# Fitting a Three-Helix Minibinder to a Bacterial Peroxiredoxin

The target is a thioredoxin-dependent peroxiredoxin from Gammaproteobacteria, and the sequence shown may be one domain of it. Enzymes of this family use a reactive cysteine to break down peroxides. The binder is a 73-residue minibinder, changed a few residues at a time. Each round applies its mutations to the best design so far, the template. Structures and changes in binding alike are computed predictions here; nothing was measured.

Target sequence: MPTETGAPPVVGSPIKDFTATVTGDRQISLSELRGKQVVIYFYPKASTPGCTTEGGDFRDNKAHFDAANTVILGVSRDGLKAQQNFKDKQGFNFELVTDKEEAVCQLFDVIKLKKLYGKEHLGIERSTFLIDSAGHLAQEWRKVKVKGHVEEVLAAAQALHRGE

Starting binder: DEEEEEEEMEETLMERLEIIKDSNLSDEEKLREVDEMIEAMYREDRNNSRLRRREMRRFRARMKKILRQMLQQ

Modelled complex:
């Protein structure tokens, strides 16, 4: 069923603003981040191995993202308590978005049909988006494999920053 | 490669456990859903002879333990 708002974001186009709850139980909006690049990445489930590795890779490279004027946000459908526990246990130095109602996930079209052993469900397809300082989508990665990914995202953020 | 596939499987399973946890089912019915999930895995893997009954029993117990922990939150 087609809808006027069902299209995923397109590279080069502005990202629709959103407000979301992050770790620390506070609100953040995308529009508040104007003037900074934003890396927003989506992971299936807090405190699982791949999600832990991916978050750790971002954490370990945070200083480089900072030097490229880039904020990092990690998103999953976990509740605030689980996200806060994940952040605290792993020592993440960036905020995690609790997207239990899937508003942010739907905006980026990252909820996909997943199959395992003949059973199906809708869940987060690991994805990452780089948003420029004006709020436009600069690059997207879908069906992400964790190995080497954060280094690739960092290189893209640095290249984008140099072109500013 | 094989390690990354195992990690992706676990992540997908944890998503399914969350769906079961958030359903309108009773706790007993939720545990039965986990049993059904494990049985589906066994049926699909049976022709490949990868999983043994002992390994499946342990896996089932682990998944039920995880679900019970999630329900207590």
């Amino acid at each position: 069923m087609p809808t006027e708002t069902g299209a995923p974001p397109v590279v080069g186009s502005p990202i629709k603003d959103f407000t979301a709850t992050v770790t620390g139980d506070r609100q953040i909006s995308l529009s508040e981040l104007r003037g900074k690049q934003v890396v927003i990445y989506f992971y299936p489930k807090a405190s699982t191995p791949g999600c832990t590795t991916e978050g750790g890779d971002f954490r370990d490279n945070k200083a480089h993202f900072d030097a490229a004027n880039t904020v990092i946000l990690g998103v999953s459908r976990d509740g605030l308590k689980a996200q806060q526990n994940f952040k605290d246990k792993q020592g993440f130095n960036f905020e995690l978005v609790t997207d239990k109602e899937e508003a942010v996930c739907q905006l980026f079209d990252v909820i996909k049909l997943k199959k395992l052993y003949g059973k199906e469900h809708l869940g987060i397809e690991r994805s990452t988006f780089l948003i420029d300082s004006a709020g436009h989508l600069a690059q997207e990665w879908r069906k992400v494999k964790v190995k080497g990914h954060v280094e690739e995202v960092l290189a893209a953020a640095q290249a984008l920053h140099r072109g500013e | 490669d094989e390690e990354e596939e195992e990690e992706e499987m676990e992540e997908t399973l944890m998503e399914r456990l969350e769906i079961i946890k958030d359903s309108n089912l009773s706790d007993e019915e939720k545990l039965r859903e986990v049993d059904e999930m494990i049985e589906a895995m066994y049926r699909e893997d049976r022709n490949n002879s990868r999983l043994r009954r002992r390994e499946m029993r342990r896996f089932r117990a682990r998944m039920k333990k995880i679900l019970r922990q999630m329900l207590q939150q």

The site on the target is rich in positive charge. Lys45, Lys114, Lys119, Arg126, Lys145 and Lys147 are spread around it, with Thr48, Pro49, Gly50 and Cys51 on one side and Leu116, Tyr117 and His121 on another. The starting binder covers it mostly with helix 1, which is full of glutamates, and touches Tyr117 and Lys119 with helix 2.

## Helix 1 along the lysines and Pro49

Problem: Round 1 makes Glu7Arg/Glu8Ile/Glu18Arg, all in the binder's helix 1. Can this helix give up three acids, two of them for arginine?

Solution: The combination is predicted to be very harmful, and the template stays. In the template, Glu7 rests against the target's Pro49, while Glu8 and Glu18 form salt bridges with Lys145 and Lys45. The variant has no reliably modelled binding position, so its new contacts can't be read. A likely reason is charge: an arginine at position 18 would face a lysine.

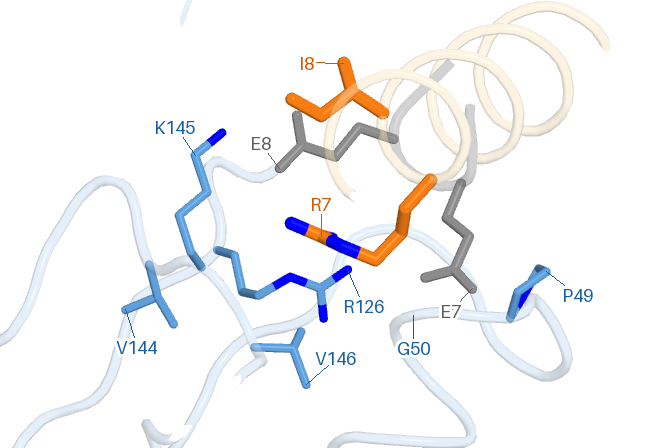
Glu8Ile and Glu7Arg laid onto the earlier pose near the target's Pro49, Lys145 and Val146, with old side chains gray, new ones orange and target residues blue. These views use one predicted model apiece and draw its polar contacts as dashes; only those that persist from model to model count as bonds in the text.

Problem: Round 2 tries Leu13Ile/Glu15Arg/Arg16Lys, in the middle of helix 1. Two of these swaps are conservative and one reverses a charge. Does the helix tolerate them?

Solution: Predicted affinity decreases sharply. Leu13 sits on the target's Leu116, and Arg16 lies against Lys119 despite their like charges. Glu15 is the busiest of the three, with salt bridges to Arg77 and Lys114 and a hydrogen bond to His121. The model no longer places the binder with confidence. Arginine at position 15 probably repels that basic group, though the round doesn't separate the three changes.

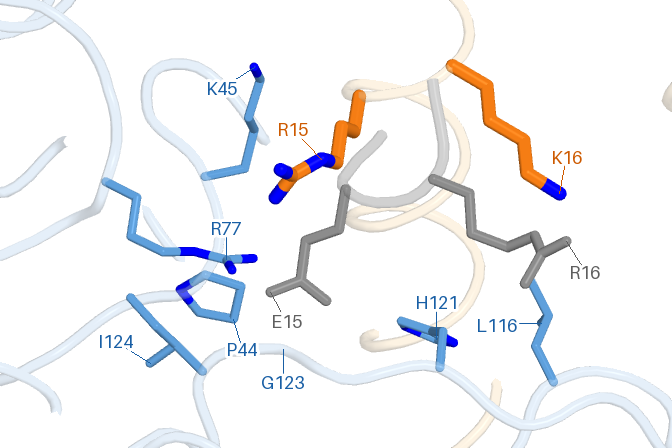
Glu15Arg and Arg16Lys near the target's Arg77, Leu116 and His121.

Problem: Round 3 returns to the positions of round 1 with Glu7Asp/Glu8Lys/Glu18Lys. Position 7 now stays acidic, while the other two become basic. Is that enough?

Solution: It is computed to be strongly unfavorable. The template's contacts are those at stake before: Glu7 on Pro49, Glu8 with Lys145, Glu18 with Lys45. Once more the variant yields no trustworthy pose. Lysine facing lysine at positions 8 and 18 is a plausible cause.

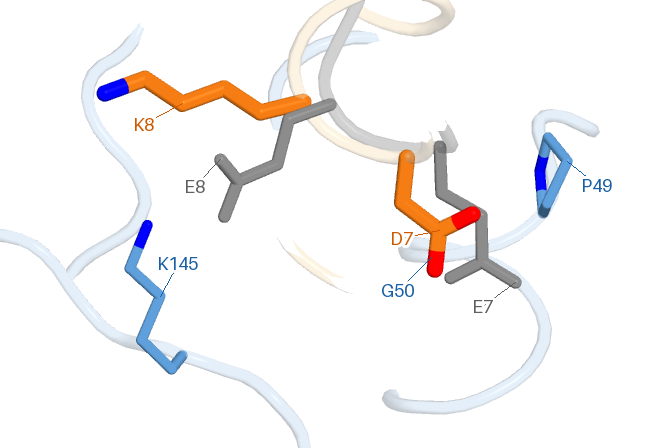
Glu8Lys and Glu7Asp laid onto the earlier pose near the target's Pro49, Gly50 and Lys145.

## The middle of helix 1

Problem: Round 4 combines Glu10Gly/Glu11Gln/Glu15Tyr/Arg16Glu. Three acids disappear from helix 1 and one appears. Does the trade work?

Solution: The set is predicted to be highly damaging. Glu10 packs against Pro49. Glu11 forms a salt bridge with Arg126 and hydrogen-bonds to the backbone of Gly50 and Cys51, and Glu15 holds its basic partners. None of this can be traced in the variant, whose placement is uncertain. The loss of negative charge at 11 and 15 may explain much of it, but four changes came together.

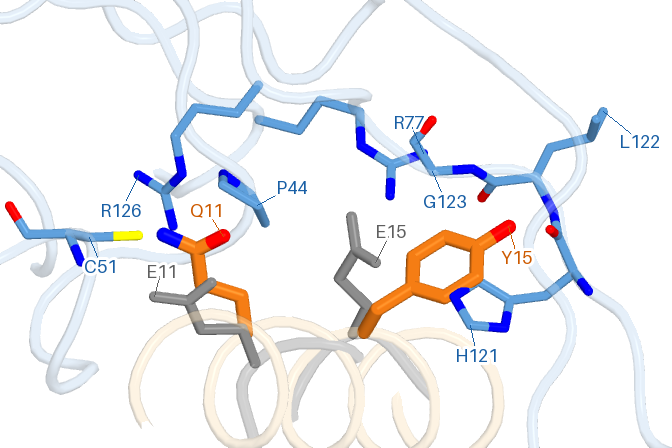
Glu15Tyr and Glu11Gln laid onto the earlier pose near the target's Cys51, Arg77, His121 and Arg126.

Problem: Round 5 makes Glu10Ile/Glu11Phe/Leu13Tyr, giving helix 1 more greasy and aromatic surface. Would that suit this site better than acids?

Solution: No; the model expects much weaker binding. The template has Glu10 on Pro49, Glu11 bound to Arg126 and the Gly50-Cys51 backbone, and Leu13 on Leu116. The variant's pose is too uncertain to show what replaces them. Phenylalanine cannot form the salt bridge that Glu11 makes, which is a reasonable partial explanation.

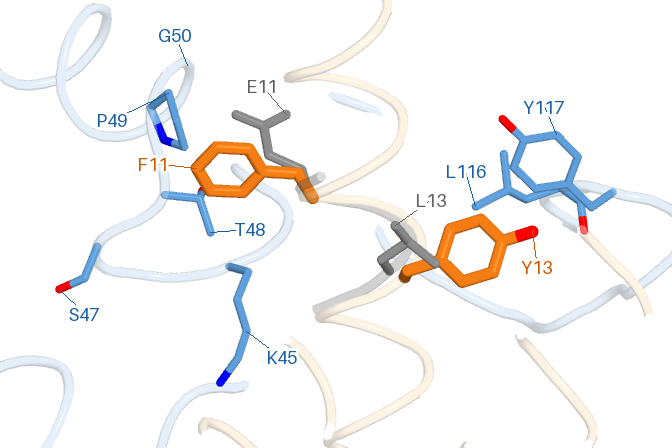
Glu11Phe and Leu13Tyr laid onto the earlier pose near the target's Thr48, Gly50, Leu116 and Tyr117.

Problem: Round 6 tests Glu8Asp/Glu11Tyr/Glu18Asp. Two glutamates become shorter acids, and the one between them becomes an aromatic. How much does this cost?

Solution: A great deal: the trio is predicted to be severely harmful. Glu8 and Glu18 pair with Lys145 and Lys45, and Glu11 with Arg126. The modelled complex loses its confident arrangement. Tyrosine at 11 gives up a charge, while aspartate at 8 and 18 keeps the charge on a shorter side chain; which matters more is not resolved.

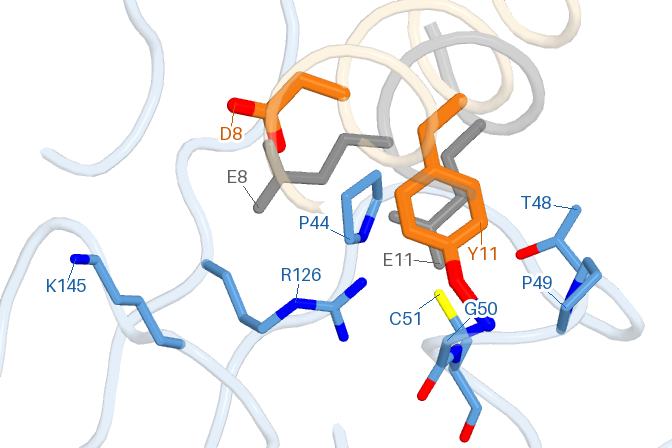
Glu11Tyr and Glu8Asp near the target's Thr48, Cys51, Arg126 and Lys145.

Problem: Round 7 makes Glu11Asp/Thr12Asn/Arg16Leu. Position 11 stays acidic, position 12 becomes more polar, and position 16 swaps a positive charge for a greasy side chain. Is this a better fit?

Solution: Yes, and by a wide margin: predicted affinity increases strongly, and all three mutations enter the template. Asp11 keeps the salt bridge with Arg126 and the hydrogen bonds to the Gly50 and Cys51 backbone, and adds one to Thr48. Asn12 trades packing on Leu116 for a hydrogen bond to Lys114. Leu16 packs on Lys119 and His121. Elsewhere, Glu33 in helix 2 gains a salt bridge with Lys119. Removing the positive charge beside Lys119 probably helps, but no variant isolates it.

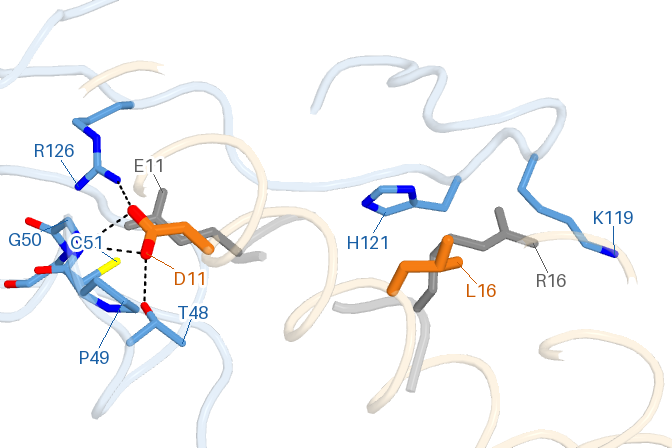
Glu11Asp and Arg16Leu near the target's Thr48, Gly50, Lys119 and Arg126.

## Helix 2 and Tyr117

Problem: Round 8 brings Ile19Val in helix 1, Ala40Asn in helix 2 and Met56Val in helix 3. What do a slightly smaller side chain, a polar one and a change away from the target add up to?

Solution: Together they are computed to be favorable, and the template takes them all. Val19 still packs on His121, as Ile19 did. Asn40 keeps Ala40's packing on Tyr117 and adds a hydrogen bond to that residue's backbone. Position 56 has no steady target contact before or after. The polar Asn40 offers the clearest new interaction, although the gain belongs to the set.

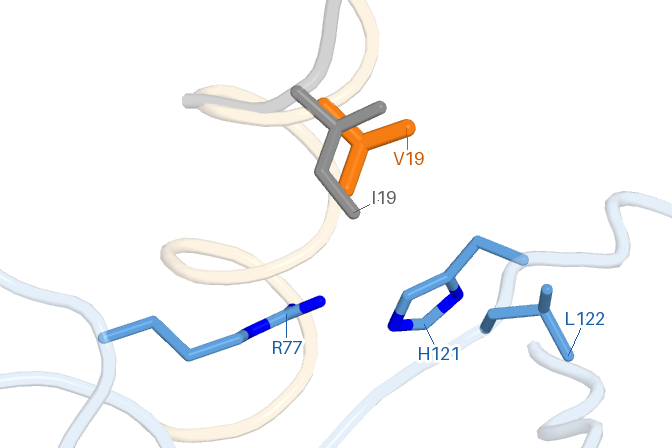
Ile19Val near the target's Arg77, His121 and Leu122.

Problem: Round 9 makes Met14Tyr in helix 1 and Glu33Arg/Met41Phe in helix 2. Do two aromatics and a reversed charge improve the fit?

Solution: The group is predicted to be harmful. Tyr14 still packs on Thr48 and Phe41 on Tyr117, much as the methionines do. Arg33, however, has only a faint contact with Lys119, where Glu33 has a salt bridge. Asn40 also loses its packing and hydrogen bond at Tyr117. Like charges at position 33 are the likeliest weakness, though not an isolated one.

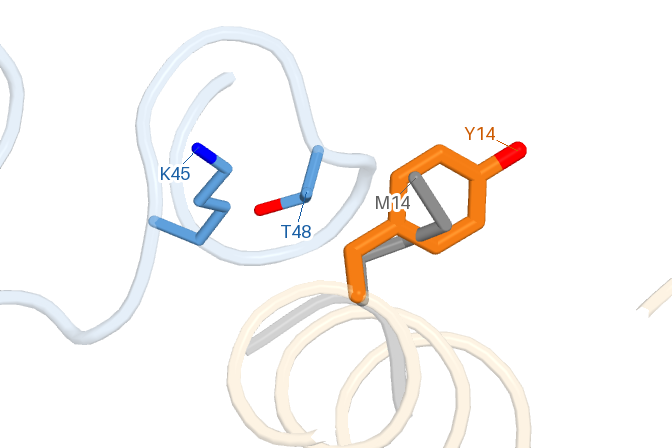
Met14Tyr near the target's Lys45 and Thr48.

Problem: Round 10 tests Glu8Ile/Met14Ser in helix 1 and Met41Gln in helix 2. Can the binder spare an acid and two methionines?

Solution: Not according to the model, which finds the trio unfavorable. Ile8 has no steady contact in place of Glu8's salt bridge with Lys145. Ser14 only grazes Lys45 and Thr48, where Met14 packs on Thr48. Gln41 still packs on Tyr117. The losses at 8 and 14 fit the smaller or uncharged side chains there.

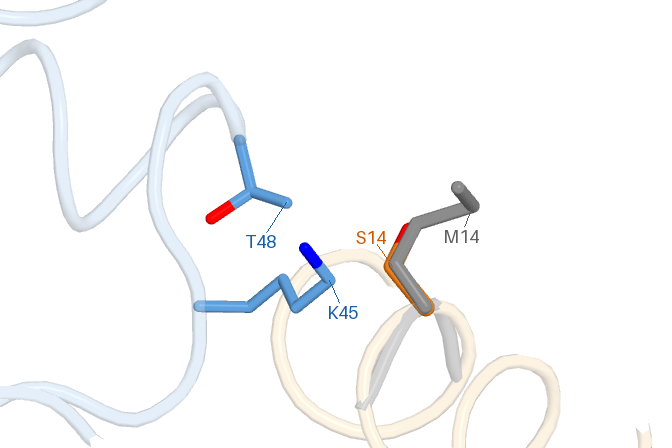
Met14Ser near the target's Lys45 and Thr48.

## Around Thr48, Pro49 and Arg126

Problem: Round 11 makes Asp11Tyr/Asn12Val in helix 1 and Glu44Trp in helix 2. Could bulk and grease now replace polar groups?

Solution: This is predicted to be extremely damaging. The template has Asp11 bound to Arg126, Thr48 and the nearby backbone, Asn12 hydrogen-bonded to Lys114, and Glu44 packed on Tyr117. The variant has no dependable pose to compare. Loss of the charge at 11 is a sensible suspect, with the other two changes unresolved.

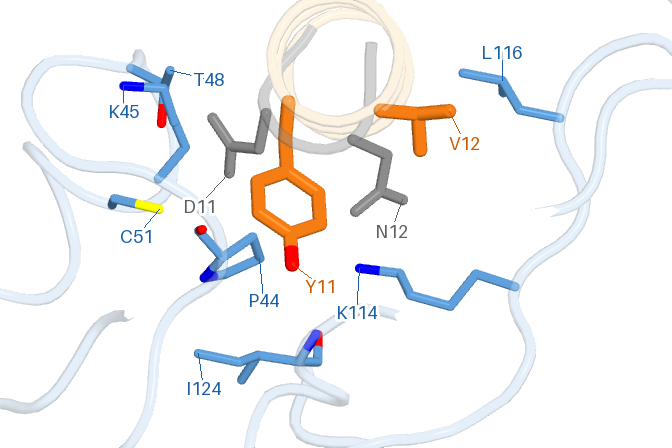
Asp11Tyr and Asn12Val laid onto the earlier pose near the target's Thr48, Cys51 and Lys114.

Problem: Round 12 tries Glu4Asn/Asp11Gln/Met14Trp, all in helix 1. Two acids become neutral amides, and a methionine becomes a large aromatic. Does the extra surface pay for the lost charge?

Solution: It doesn't; predicted affinity decreases. Asn4 still packs on Lys147 but loses hydrogen bonds to the backbone of Val146 and Lys147. Gln11 keeps its hydrogen bonds and loses the salt bridge with Arg126. Trp14 does add packing on Pro49 to that on Thr48. Giving up two negative charges in such a basic site probably outweighs this.

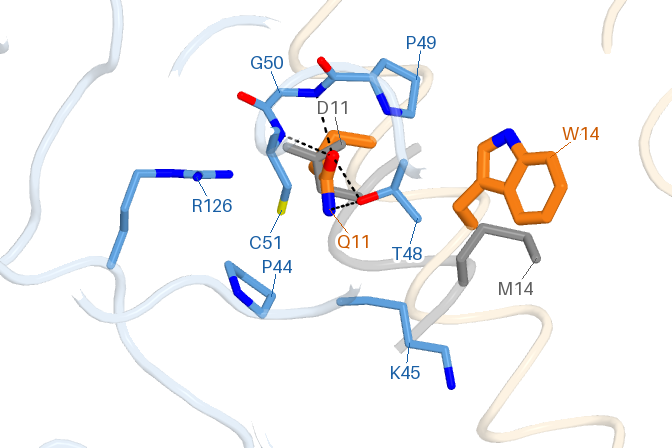
Asp11Gln and Met14Trp near the target's Thr48, Pro49, Cys51 and Arg126.

Problem: Round 13 combines Glu6Met/Met14Tyr in helix 1, Ser23Met in the following loop and Asp45His in helix 2. Tyrosine is back at position 14, in new company. What happens this time?

Solution: The set is predicted to be advantageous, and all four mutations join the template. Tyr14 packs on Lys45, Thr48 and Pro49, a wider contact than Met14 has. Met23 newly packs on Lys119, and His45 packs on and hydrogen-bonds to Tyr117. Met6 has no steady target contact. The added contact area fits the gain, but the share of each mutation is unknown.

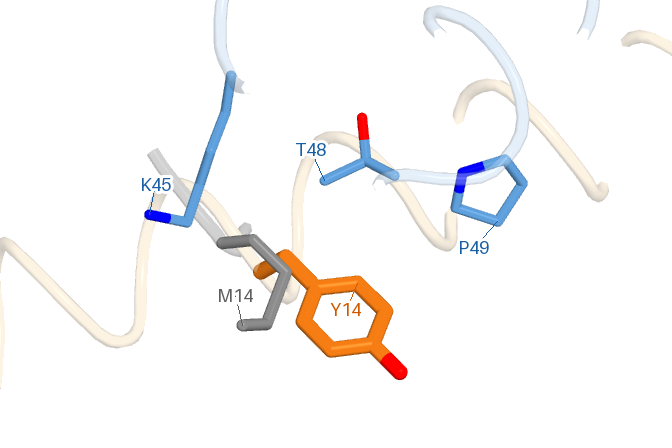
Met14Tyr near the target's Lys45, Thr48 and Pro49.

## Helix 1 and helix 2 together

Problem: Round 14 makes Glu10Asp/Glu15Phe/Val19Glu in helix 1. In effect, an acid moves from position 15 to position 19. Does it matter where the charge sits?

Solution: The model says it does, predicting a large loss. Glu15 pairs with Lys114 and hydrogen-bonds to His121, Val19 packs on His121, and Glu10 packs on Pro49. No firm pose survives. Phenylalanine cannot supply Glu15's charge, which likely contributes.

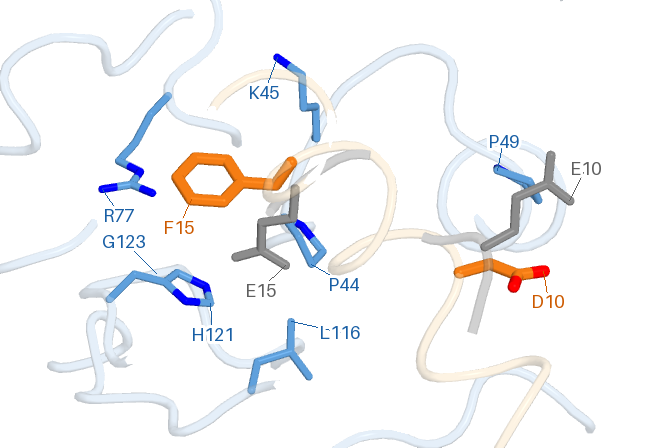
Glu15Phe and Glu10Asp near the target's Pro49, Arg77 and His121.

Problem: Round 15 places Asp1Phe at the start of the chain, Leu13Tyr in helix 1 and Asn40Gln in helix 2. Is the interface forgiving at its edges?

Solution: Far from it: the trio is computed to be strongly unfavorable, even though its contacts can still be read. Phe1 loses Asp1's salt bridge with Lys147. Gln40 still packs on Tyr117 but drops the hydrogen bond to its backbone. Tyr13 keeps Leu13's packing on Tyr117. The lost polar contacts agree with the direction of the result, if not clearly with its size.

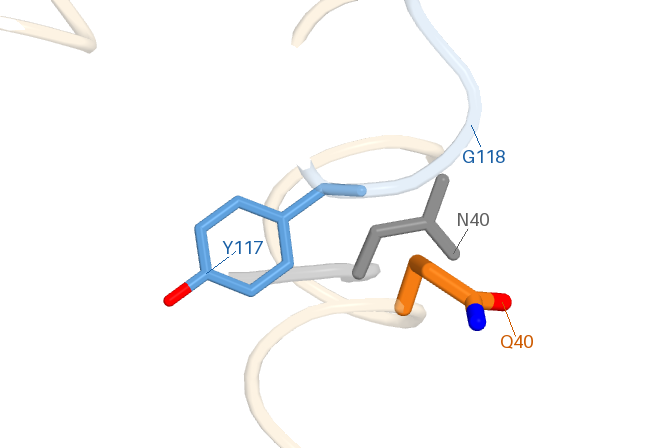
Asn40Gln near the target's Tyr117 and Gly118.

Problem: Round 16 pairs Tyr14Phe/Glu15Arg in helix 1 with Glu33Arg in helix 2. One hydroxyl goes, and two acids become basic. What is the effect?

Solution: Predicted affinity decreases drastically. Tyr14 packs on Lys45, Thr48 and Pro49, while Glu15 and Glu33 form salt bridges with Lys114 and Lys119. The variant can't be placed with confidence. Two arginines set against two lysines are the probable problem; the effect of Phe14 is hidden.

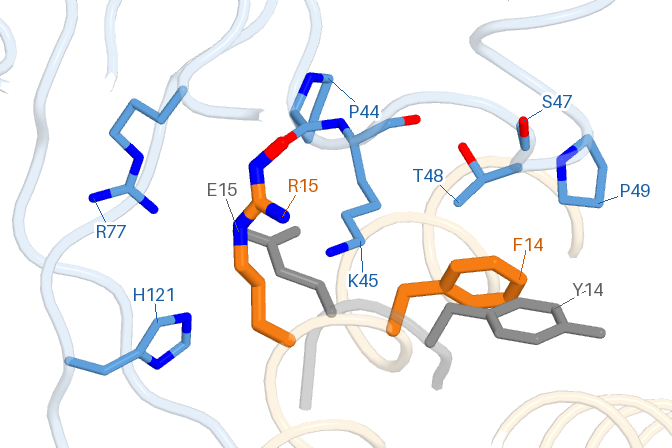
Glu15Arg and Tyr14Phe near the target's Lys45, Thr48, Pro49 and His121.

Problem: Round 17 makes Glu10Asp/Asp11Glu in helix 1 and Asn40Ser in helix 2. Both acids stay acids, and position 11 returns to its original residue. Is that harmless?

Solution: It is predicted to be very damaging. Glu10 packs on Pro49, Asp11 binds Arg126, Thr48 and the Gly50 backbone, and Asn40 hydrogen-bonds to the Tyr117 backbone. The variant's pose is unreliable, and since charge is preserved at 10 and 11, the contacts don't explain so large a drop.

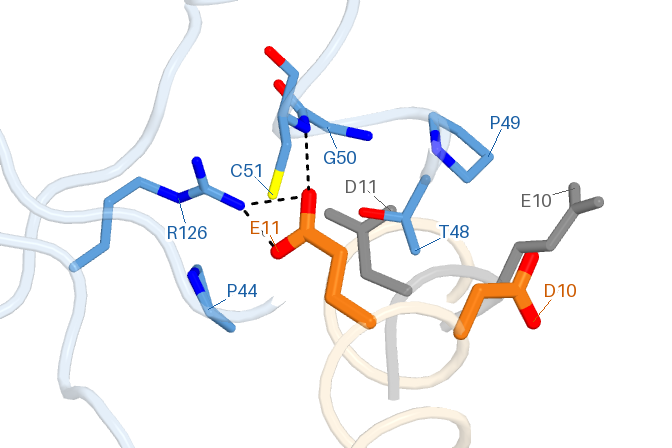
Asp11Glu and Glu10Asp near the target's Thr48, Gly50, Cys51 and Arg126.

The overall best is therefore the template from round 13, carrying the mutations of rounds 7, 8 and 13. It is predicted to bind far better than the starting design.

Final binder: DEEEEMEEMEDNLYELLEVIKDMNLSDEEKLREVDEMIENMYREHRNNSRLRRREVRRFRARMKKILRQMLQQ

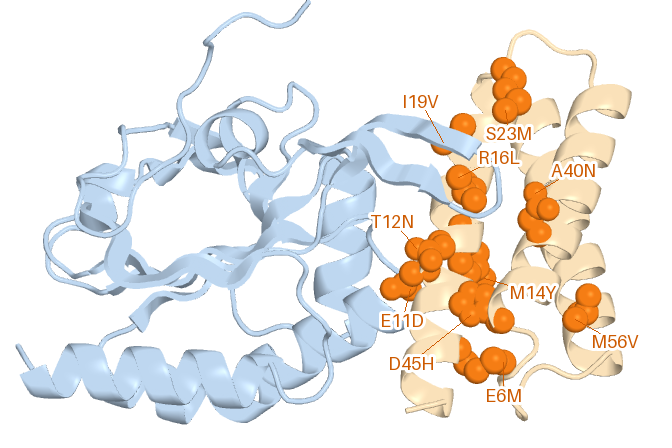
The whole final complex, with the target pale blue, the binder pale orange and the side chains that differ from the start as orange spheres.

## What this target wants from a binder

The predictions favor an acidic face on helix 1. Glu8, Glu15 and Glu18 answer the target's Lys145, Lys114 and Lys45, Asp11 answers Arg126, and Glu33 on helix 2 answers Lys119. Every set that made one of these positions neutral or basic ranks lower. Even acid-for-acid swaps at 8, 10, 11 and 18 appear only in losing sets, apart from Glu11Asp, so length may matter too, although those swaps never stood alone.

Between the charges, the site accepts greasy and aromatic side chains. Leu13 and Leu16 lie near Leu116 and Tyr117, Val19 meets His121, and Met23 covers part of Lys119. Tyrosine at 14 reaches Lys45, Thr48 and Pro49, but it appears in one losing set and one winning set, so its value depends on context or on its companions. Around Tyr117, the predictions favor Met37, Met41 and His45 for packing, with Asn40 adding a hydrogen bond to the backbone; glutamine and serine at 40 appear only in losing sets.

What to avoid, on this evidence, is positive charge facing the target's lysines and bulky neutral residues in place of the acid at 11. Most mutations were tested in groups, so these are patterns to test one at a time, not settled rules.